# Side-chain changes in a minibinder against UPF0262 protein PB2503_01997

The target was PB2503_01997, a UPF0262 protein from Alphaproteobacteria, possibly represented here by a single domain. Its site was a largely helical surface with both hydrophobic and charged side chains. All structures and binding effects described here were computed, and experiments could show something different.

Target sequence: MTERLVAIDIDEGSLGARSSEVDHERKVAMHDLLEENRFAPVGGEDKGPYRLKLFEQNGRLVFDVSTEAGDPLIQHHLSMTPFRRLIKDYFMLCETYYDAIRAAMPEKLETVDMARRSVHNEATELLQKRLEGKISTDFDTARRLFTLICSISLRASSRGDR

Starting 94-residue binder: SGPAEDARLVREFMEELFNNPEVNTVDDLVRVLGRAARQLSPEGRVEMLFALARRAEANPDDKHAQDAYSIFIREAFRVGDRETLRAFLAAIRS

The two are predicted to dock like this:
């Protein structure tokens, strides 16, 4: 048995005109996470590997963990409130990053990249803290989970920002 | 992939994007450009970025060219975040 995720299912919401581009970004993030990760529910470490269903319900982020065979193990609910500013800041920094690429501005690109990574690291540390005693992850796994959480929070087409 | 293979792939992808009438929707662009980002080395992605930028700049009213450039920026830096950034910075500083 291994302490890792083998599958992730994300709440799709309404995808009507939202496009294959959003689906592609989410699929790449999920692939990267599943390629190498360390993940286990606390108290169920001997029941891996695991499946994760990640979705928002009633303003809370739900981690629904099951065995590889699909047998329910545990659900954890986290408030989205502490993450909202970090999600917003990360999204804004990513857009600024793409703008700097288009403008070919190397010093700005380096500065924004540093800020983007700093916010991402802060968010990852917060996620690990909120999962203490609930779900054990290494830093890289938590980092990639935060990226997926961003995709859930944005769920739809752009809100006017690129 | 190496420099010669990257150069060949860039030529082939540019041909597929702009000389294949079956590649004409945003979904087609996402599919082709996603494949390009995954197959090219970080240096090859930067070469492709410059090729797309030049075409978009030469054709300001061509939505297909504009979309191809915008989509590939996102794909190239998503696939190889640090690696593409390193190669891009090296190229624009040289």

Initially, binder helices 4 and 5 covered the target's hydrophobic Y97, Y98, I101, P106 and L109, with salt bridges around the edges. Each variant was compared with the baseline, meaning the best design up to that point.

## E75N, F77I and R78Y

Binder E75 hydrogen-bonded to target H24, F77 rested on target Y97 and I101, and R78 paired with target E25 beside V28. Replacing them was predicted to be strongly deleterious. The complex could not be modelled reliably. Losing an aromatic contact and a salt bridge together was a plausible cause.

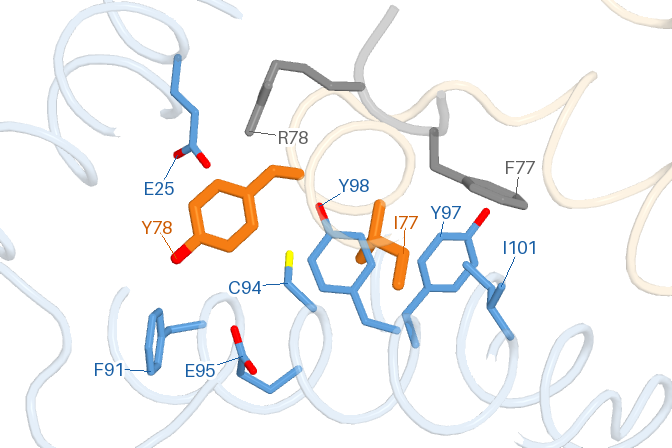
R78Y and F77I near target E25, Y97, Y98 and I101, with old side chains in gray, new ones in orange and target residues in blue. Only one of the repeated predictions is pictured each time, with dashes for its possible hydrogen bonds; some don't hold up in repeat predictions, and the text doesn't count them.

## E75D, F88L and I92V

This variant shortened binder E75, the partner of target H24, along with F88, which contacted target I101 and L109, and I92, which contacted target A104 and P106. The predicted effect was strongly deleterious, and the binder's placement became uncertain. The smaller side chains may collectively have reached too little of the target.

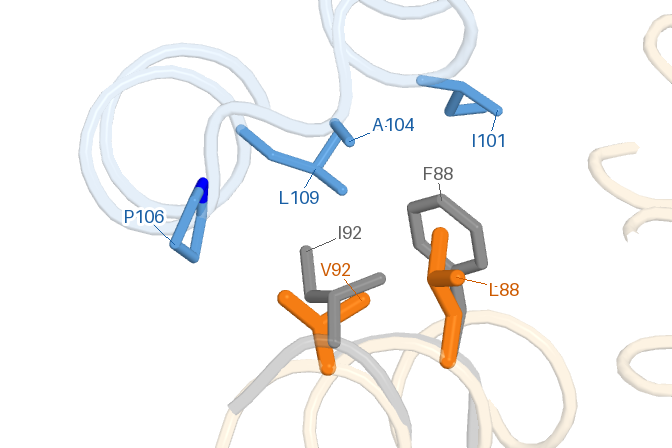
I92V and F88L beside target I101, A104, P106 and L109.

## V30I, G34F and L85F

Binder V30 and G34, on helix 2, had no persistent target contacts, while L85 on helix 5 touched target Y97, L109 and D113. Enlarging all three was predicted to be beneficial, and this variant became the baseline. I30 reached target K27 and H31, F34 met V28 and H31, and F85 added target E110 to its neighbors. Binder R82 gained a salt bridge to target D113 as binder D81 lost one to target R117. The extra hydrophobic bulk probably buried surface that had been left open.

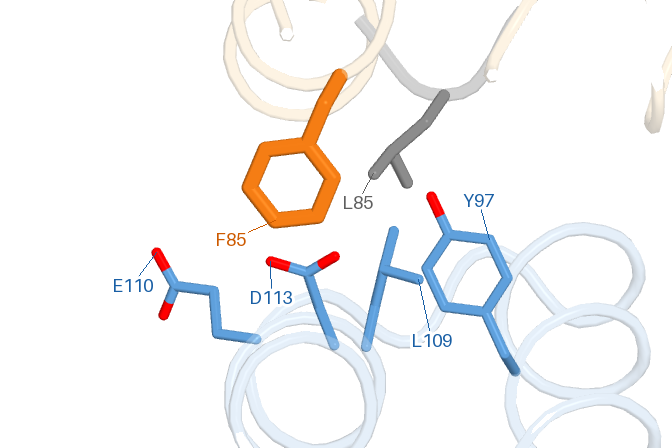
L85F among target Y97, L109, E110 and D113.

## F34D, F77P and R78L

Binder F34 lay against target V28 and H31, and F77 against Y97 and I101. Binder R78 now paired with target D32, close to the like-charged R144. The combination was predicted to be severely deleterious, leaving no dependable binding geometry. Aspartate put a charge at a hydrophobic contact, and proline may have distorted the end of helix 4.

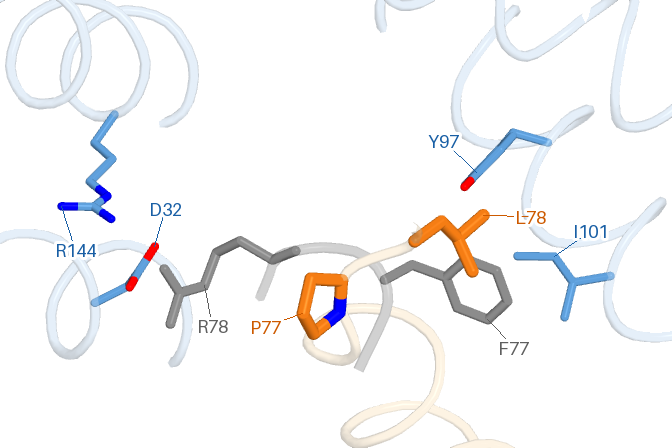
R78L and F77P with target D32, Y97, I101 and R144.

## R78Q and V79K

Both mutations fell in the loop after helix 4, where binder R78 lay between target D32 and R144, and V79 had no lasting partner. The pair was predicted to be beneficial and was carried forward. Q78 hydrogen-bonded to target E25 and Y98 and made a backbone hydrogen bond with R143, whereas K79 only grazed the target. Binder S70 also engaged target H24, and binder R74 reached target E21. Neutral glutamine may have suited this mixed-charge region by forming hydrogen bonds without repelling R144.

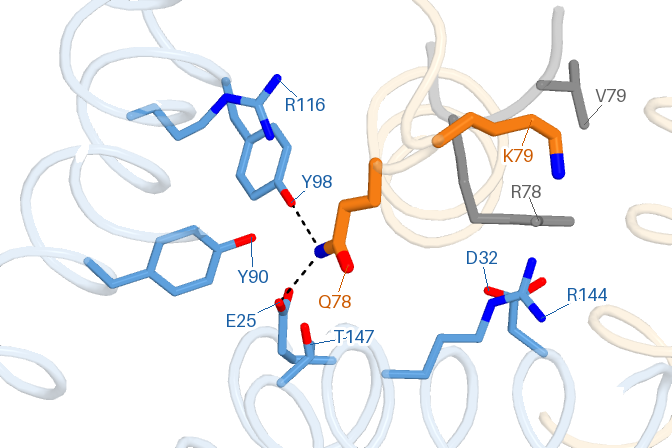
R78Q and V79K near target E25, D32, Y98, R116 and R144.

## F34L, Y69W and R93W

Binder F34 covered target V28, H31 and D32, Y69 leaned on target R102, and R93 touched target P106 while pairing with E110. A strongly deleterious effect was predicted, with no reliable arrangement of the two chains. Tryptophan could not preserve the salt bridge, and either new indole ring may have been hard to accommodate.

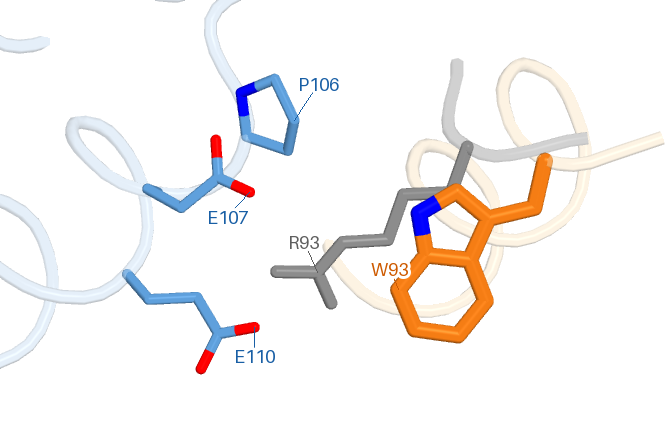
R93W beside target P106, E107 and E110.

## K63M and L89M

Binder K63 only brushed target S20, while L89 sat against target P106, L109 and E110. Introducing both methionines was predicted to be markedly deleterious, and the binding mode became uncertain. The original contacts did not readily explain so large an effect.

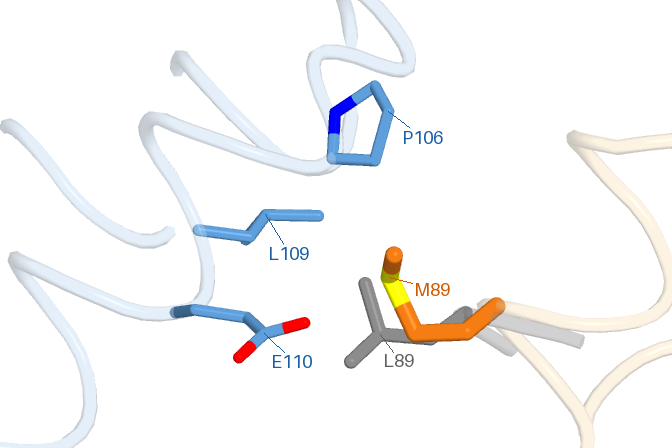
L89M next to target P106, L109 and E110.

## R74Y, E75Y and R93I

Binder R74 stretched across target E21, H24, V28 and Y98 and paired with E25, though it lay near the positive R102. Binder E75 sat near the like-charged target D32, and R93 paired with target E110. The variant was predicted to be deleterious. Y74 hydrogen-bonded to target E21, and Y75 to H31 while touching V28, but I93 barely reached target P106. Binder F34 lost target V28 and D32 and gained E35, and binder V26 left target K27. The tyrosines may have crowded helix 2, adding to the cost of the removed salt bridges.

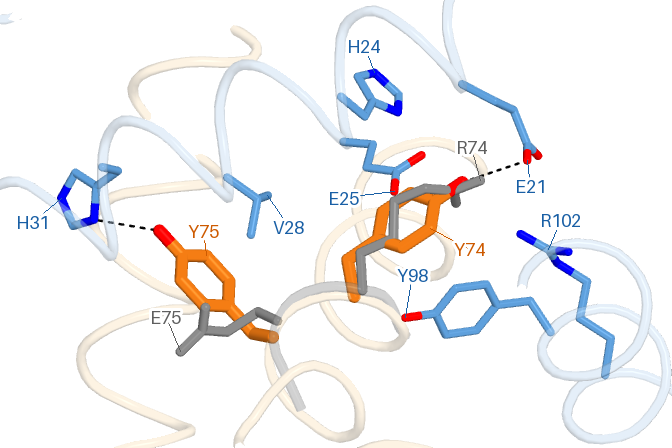
R74Y and E75Y with target E21, H24, E25, V28, H31 and Y98.

## D27K and F34I

On helix 2, binder D27 formed a salt bridge with target K27, and F34 covered target V28, H31 and D32. These mutations were predicted to be highly deleterious, and no trustworthy complex emerged. The charge reversal likely turned attraction into repulsion, although it was not separated from the loss of the ring.

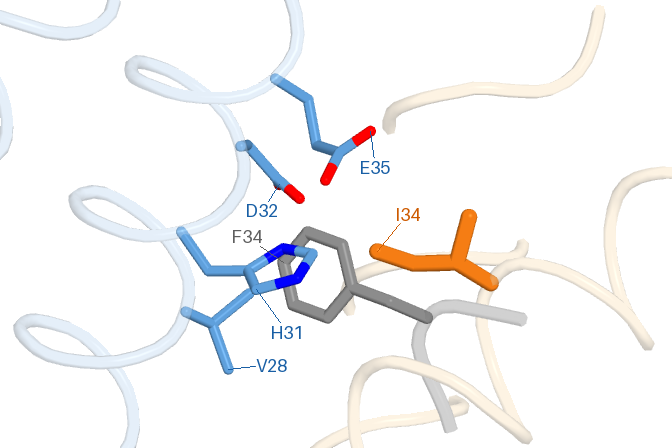
F34I near target V28, H31, D32 and E35.

## D81R, F85E and I92S

Binder D81 lightly touched target R117, F85 lay among target Y97, L109, E110 and D113, and I92 met target A104 and P106. Together the replacements were predicted to be strongly deleterious, leaving the binder's position unresolved. R81 would face a positive residue, E85 would sit beside acidic ones, and S92 would offer little hydrophobic surface.

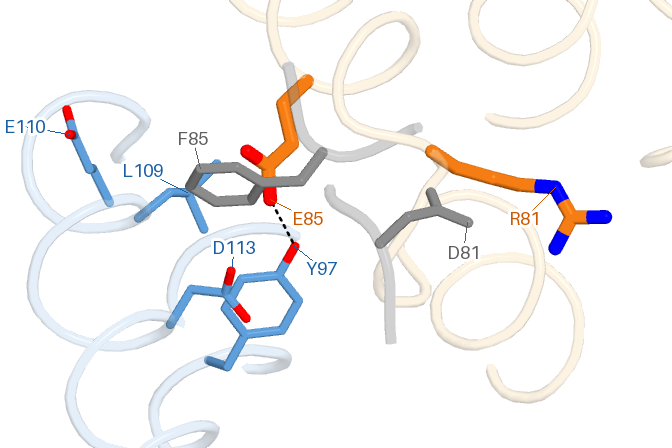
F85E and D81R with target Y97, L109, E110 and D113.

## I30V and F34G

This variant restored the starting residues at binder I30, which touched target K27 and H31, and F34, which touched V28, H31 and D32. Reversion was predicted to be strongly deleterious. Neither V30 nor G34 kept a stable target contact. Because F85 remained, the comparison indicated that the helix 2 pair mattered in its own right, probably by covering the area around target H31.

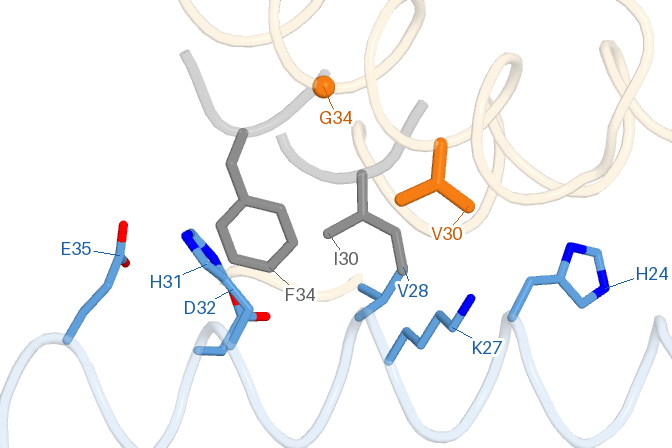
I30V and F34G opposite target K27, V28, H31 and D32.

## R74I, E75F and R82K

Binder R74 paired with target E25 near R102, E75 lay near target D32, and R82 paired with target D113 while resting against R117. The set was predicted to be about neutral and was not retained. I74 kept target H24, E25, V28 and Y98, and F75 reached V28, but K82 disengaged. Binder F34 lost target V28 and D32, and binder R38 lost its salt bridge to target E35. These losses may have offset the relief of like-charge repulsion.

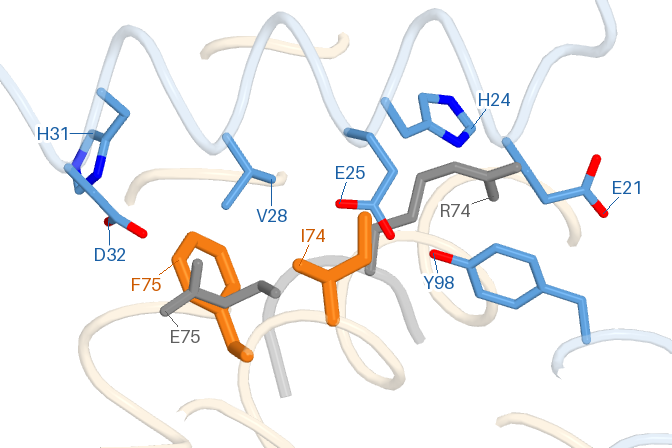
R74I and E75F among target H24, E25, V28, D32 and Y98.

## S70N, F77W and R93Q

Binder S70 hydrogen-bonded to target H24, and R93 paired with target E110. Binder F77 sat on target Y97 and I101, with a backbone hydrogen bond to R116. The prediction was strongly deleterious, with no well-defined docking. Tryptophan may have been too large for the phenylalanine's space, though the altered polar contacts could also have been responsible.

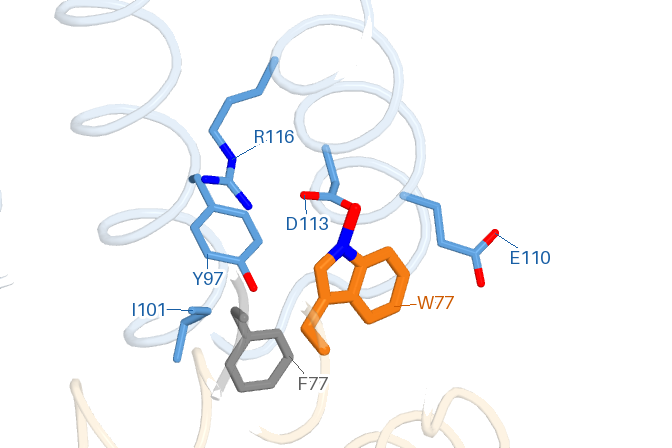
F77W near target Y97, I101, D113 and R116.

## I30S, R38F and D67Y

Binder I30 contacted target K27 and H31, R38 paired with target E35, and D67 hydrogen-bonded to target H24. Changing all three was predicted to be severely deleterious, and the modelled complex was unreliable. The likely costs were less hydrophobic coverage, a missing salt bridge and a bulky ring beside H24.

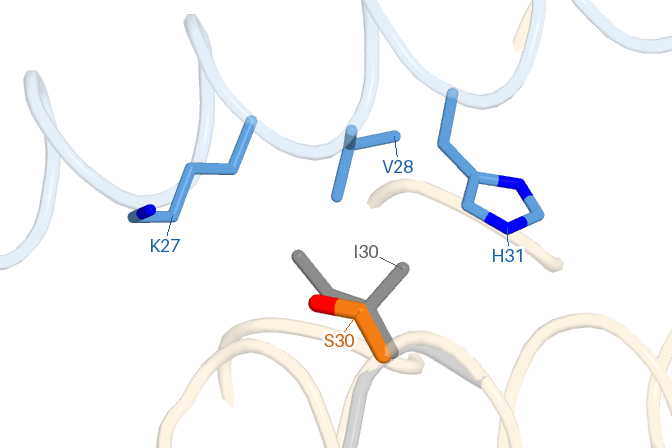
I30S facing target K27, V28 and H31.

## R74I, E75I and I92V

Binder R74 and E75 still lay near target R102 and D32, respectively, with R74 also paired to E25, while I92 touched target A104 and P106. This combination was predicted to be beneficial and became the baseline. Both isoleucines contacted target V28, I74 also kept H24, E25 and Y98, and V92 preserved its predecessor's contacts. Binder I30 reached target V28 too, and the salt bridge to target E110 passed from binder R93 to R82. Isoleucine at 75 may have added hydrophobic contact without displacing F34, as the aromatic residues appeared to do.

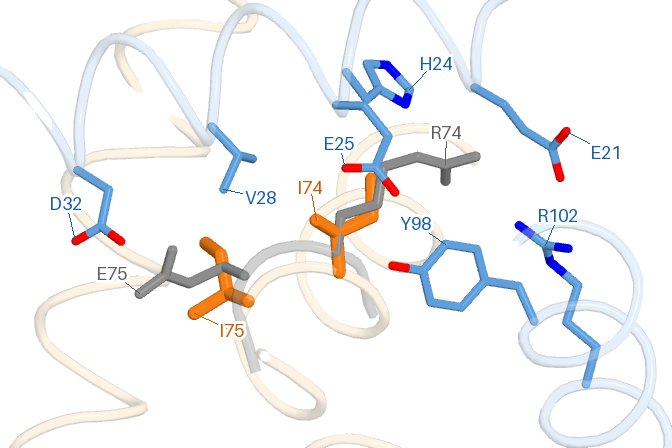
R74I and E75I with target H24, E25, V28, D32, Y98 and R102.

## K79T, F85V and L89M

Binder K79 made a backbone hydrogen bond with target R117. Binder F85 lay against target Y97, L109, E110 and D113, and L89 against P106 and L109. A large deleterious effect was predicted. T79 made only glancing contact, V85 lost its partners, and M89 shifted to target E110 and D113. Binder R82 also lost its salt bridges. Valine was probably too short to secure helix 5 on the hydrophobic patch.

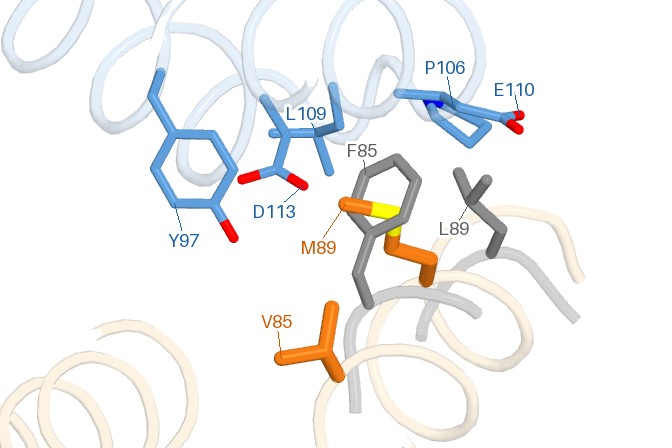
L89M and F85V beside target Y97, P106, L109, E110 and D113.

## F34M, A76L and R82Q

Binder F34 covered target V28, H31 and D32, A76 had no regular target contact, and R82 paired with target E110 and D113 beside the positive R117. The mutations were predicted to be beneficial and were kept. M34 retained target H31 and D32, while L76 remained off the interface. Q82 hydrogen-bonded to target D113 and still touched R117, plausibly keeping a polar link without the repulsion. Binder D27 gained a hydrogen bond to target H31, and binder Q78 gained backbone-mediated ones to target E25 and R116, although K79 lost its bond to R117.

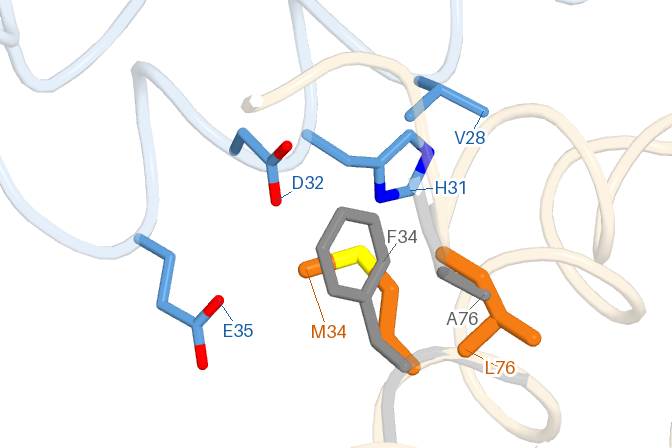
F34M and A76L, shown with target V28, H31, D32 and E35.

## The resulting design

This last variant was the best overall, predicted to be far better than the start and modelled with a confident interface. It carried V30I, G34M, R74I, E75I, A76L, R78Q, V79K, R82Q, L85F and I92V.

Final sequence: SGPAEDARLVREFMEELFNNPEVNTVDDLIRVLMRAARQLSPEGRVEMLFALARRAEANPDDKHAQDAYSIFIIILFQKGDQETFRAFLAAVRS

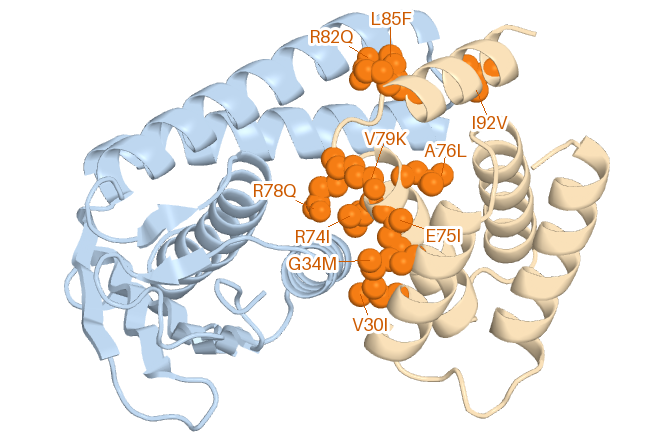
The final complex, with the target in pale blue, the binder in pale orange and side chains that differ from the start as orange spheres.

## What the predictions favored

The predictions favored hydrophobic coverage of two target regions. Binder I73, F77, F85, F88, L89 and V92 covered the patch running from target Y97 to L109. Binder I30, M34, I74 and I75 covered the area around target V28 and H31. Shape appeared to matter: phenylalanine or methionine at 34 occurred in improved designs, whereas leucine and isoleucine there occurred only in poorer ones.

Where the target mixed positive and negative charges, the favored designs had neutral glutamines at binder positions 78 and 82. At the rim, they kept binder D27, R38 and R93 opposite target K27, E35 and E110, and binder S70 hydrogen-bonded to target H24.

The predictions disfavored variants that shrank binder positions 30 and 34 together, replaced F77 or L89, made position 85 small or acidic, or reversed the charge at 27. Because mutations were always made in groups, these preferences for individual positions remained inferences.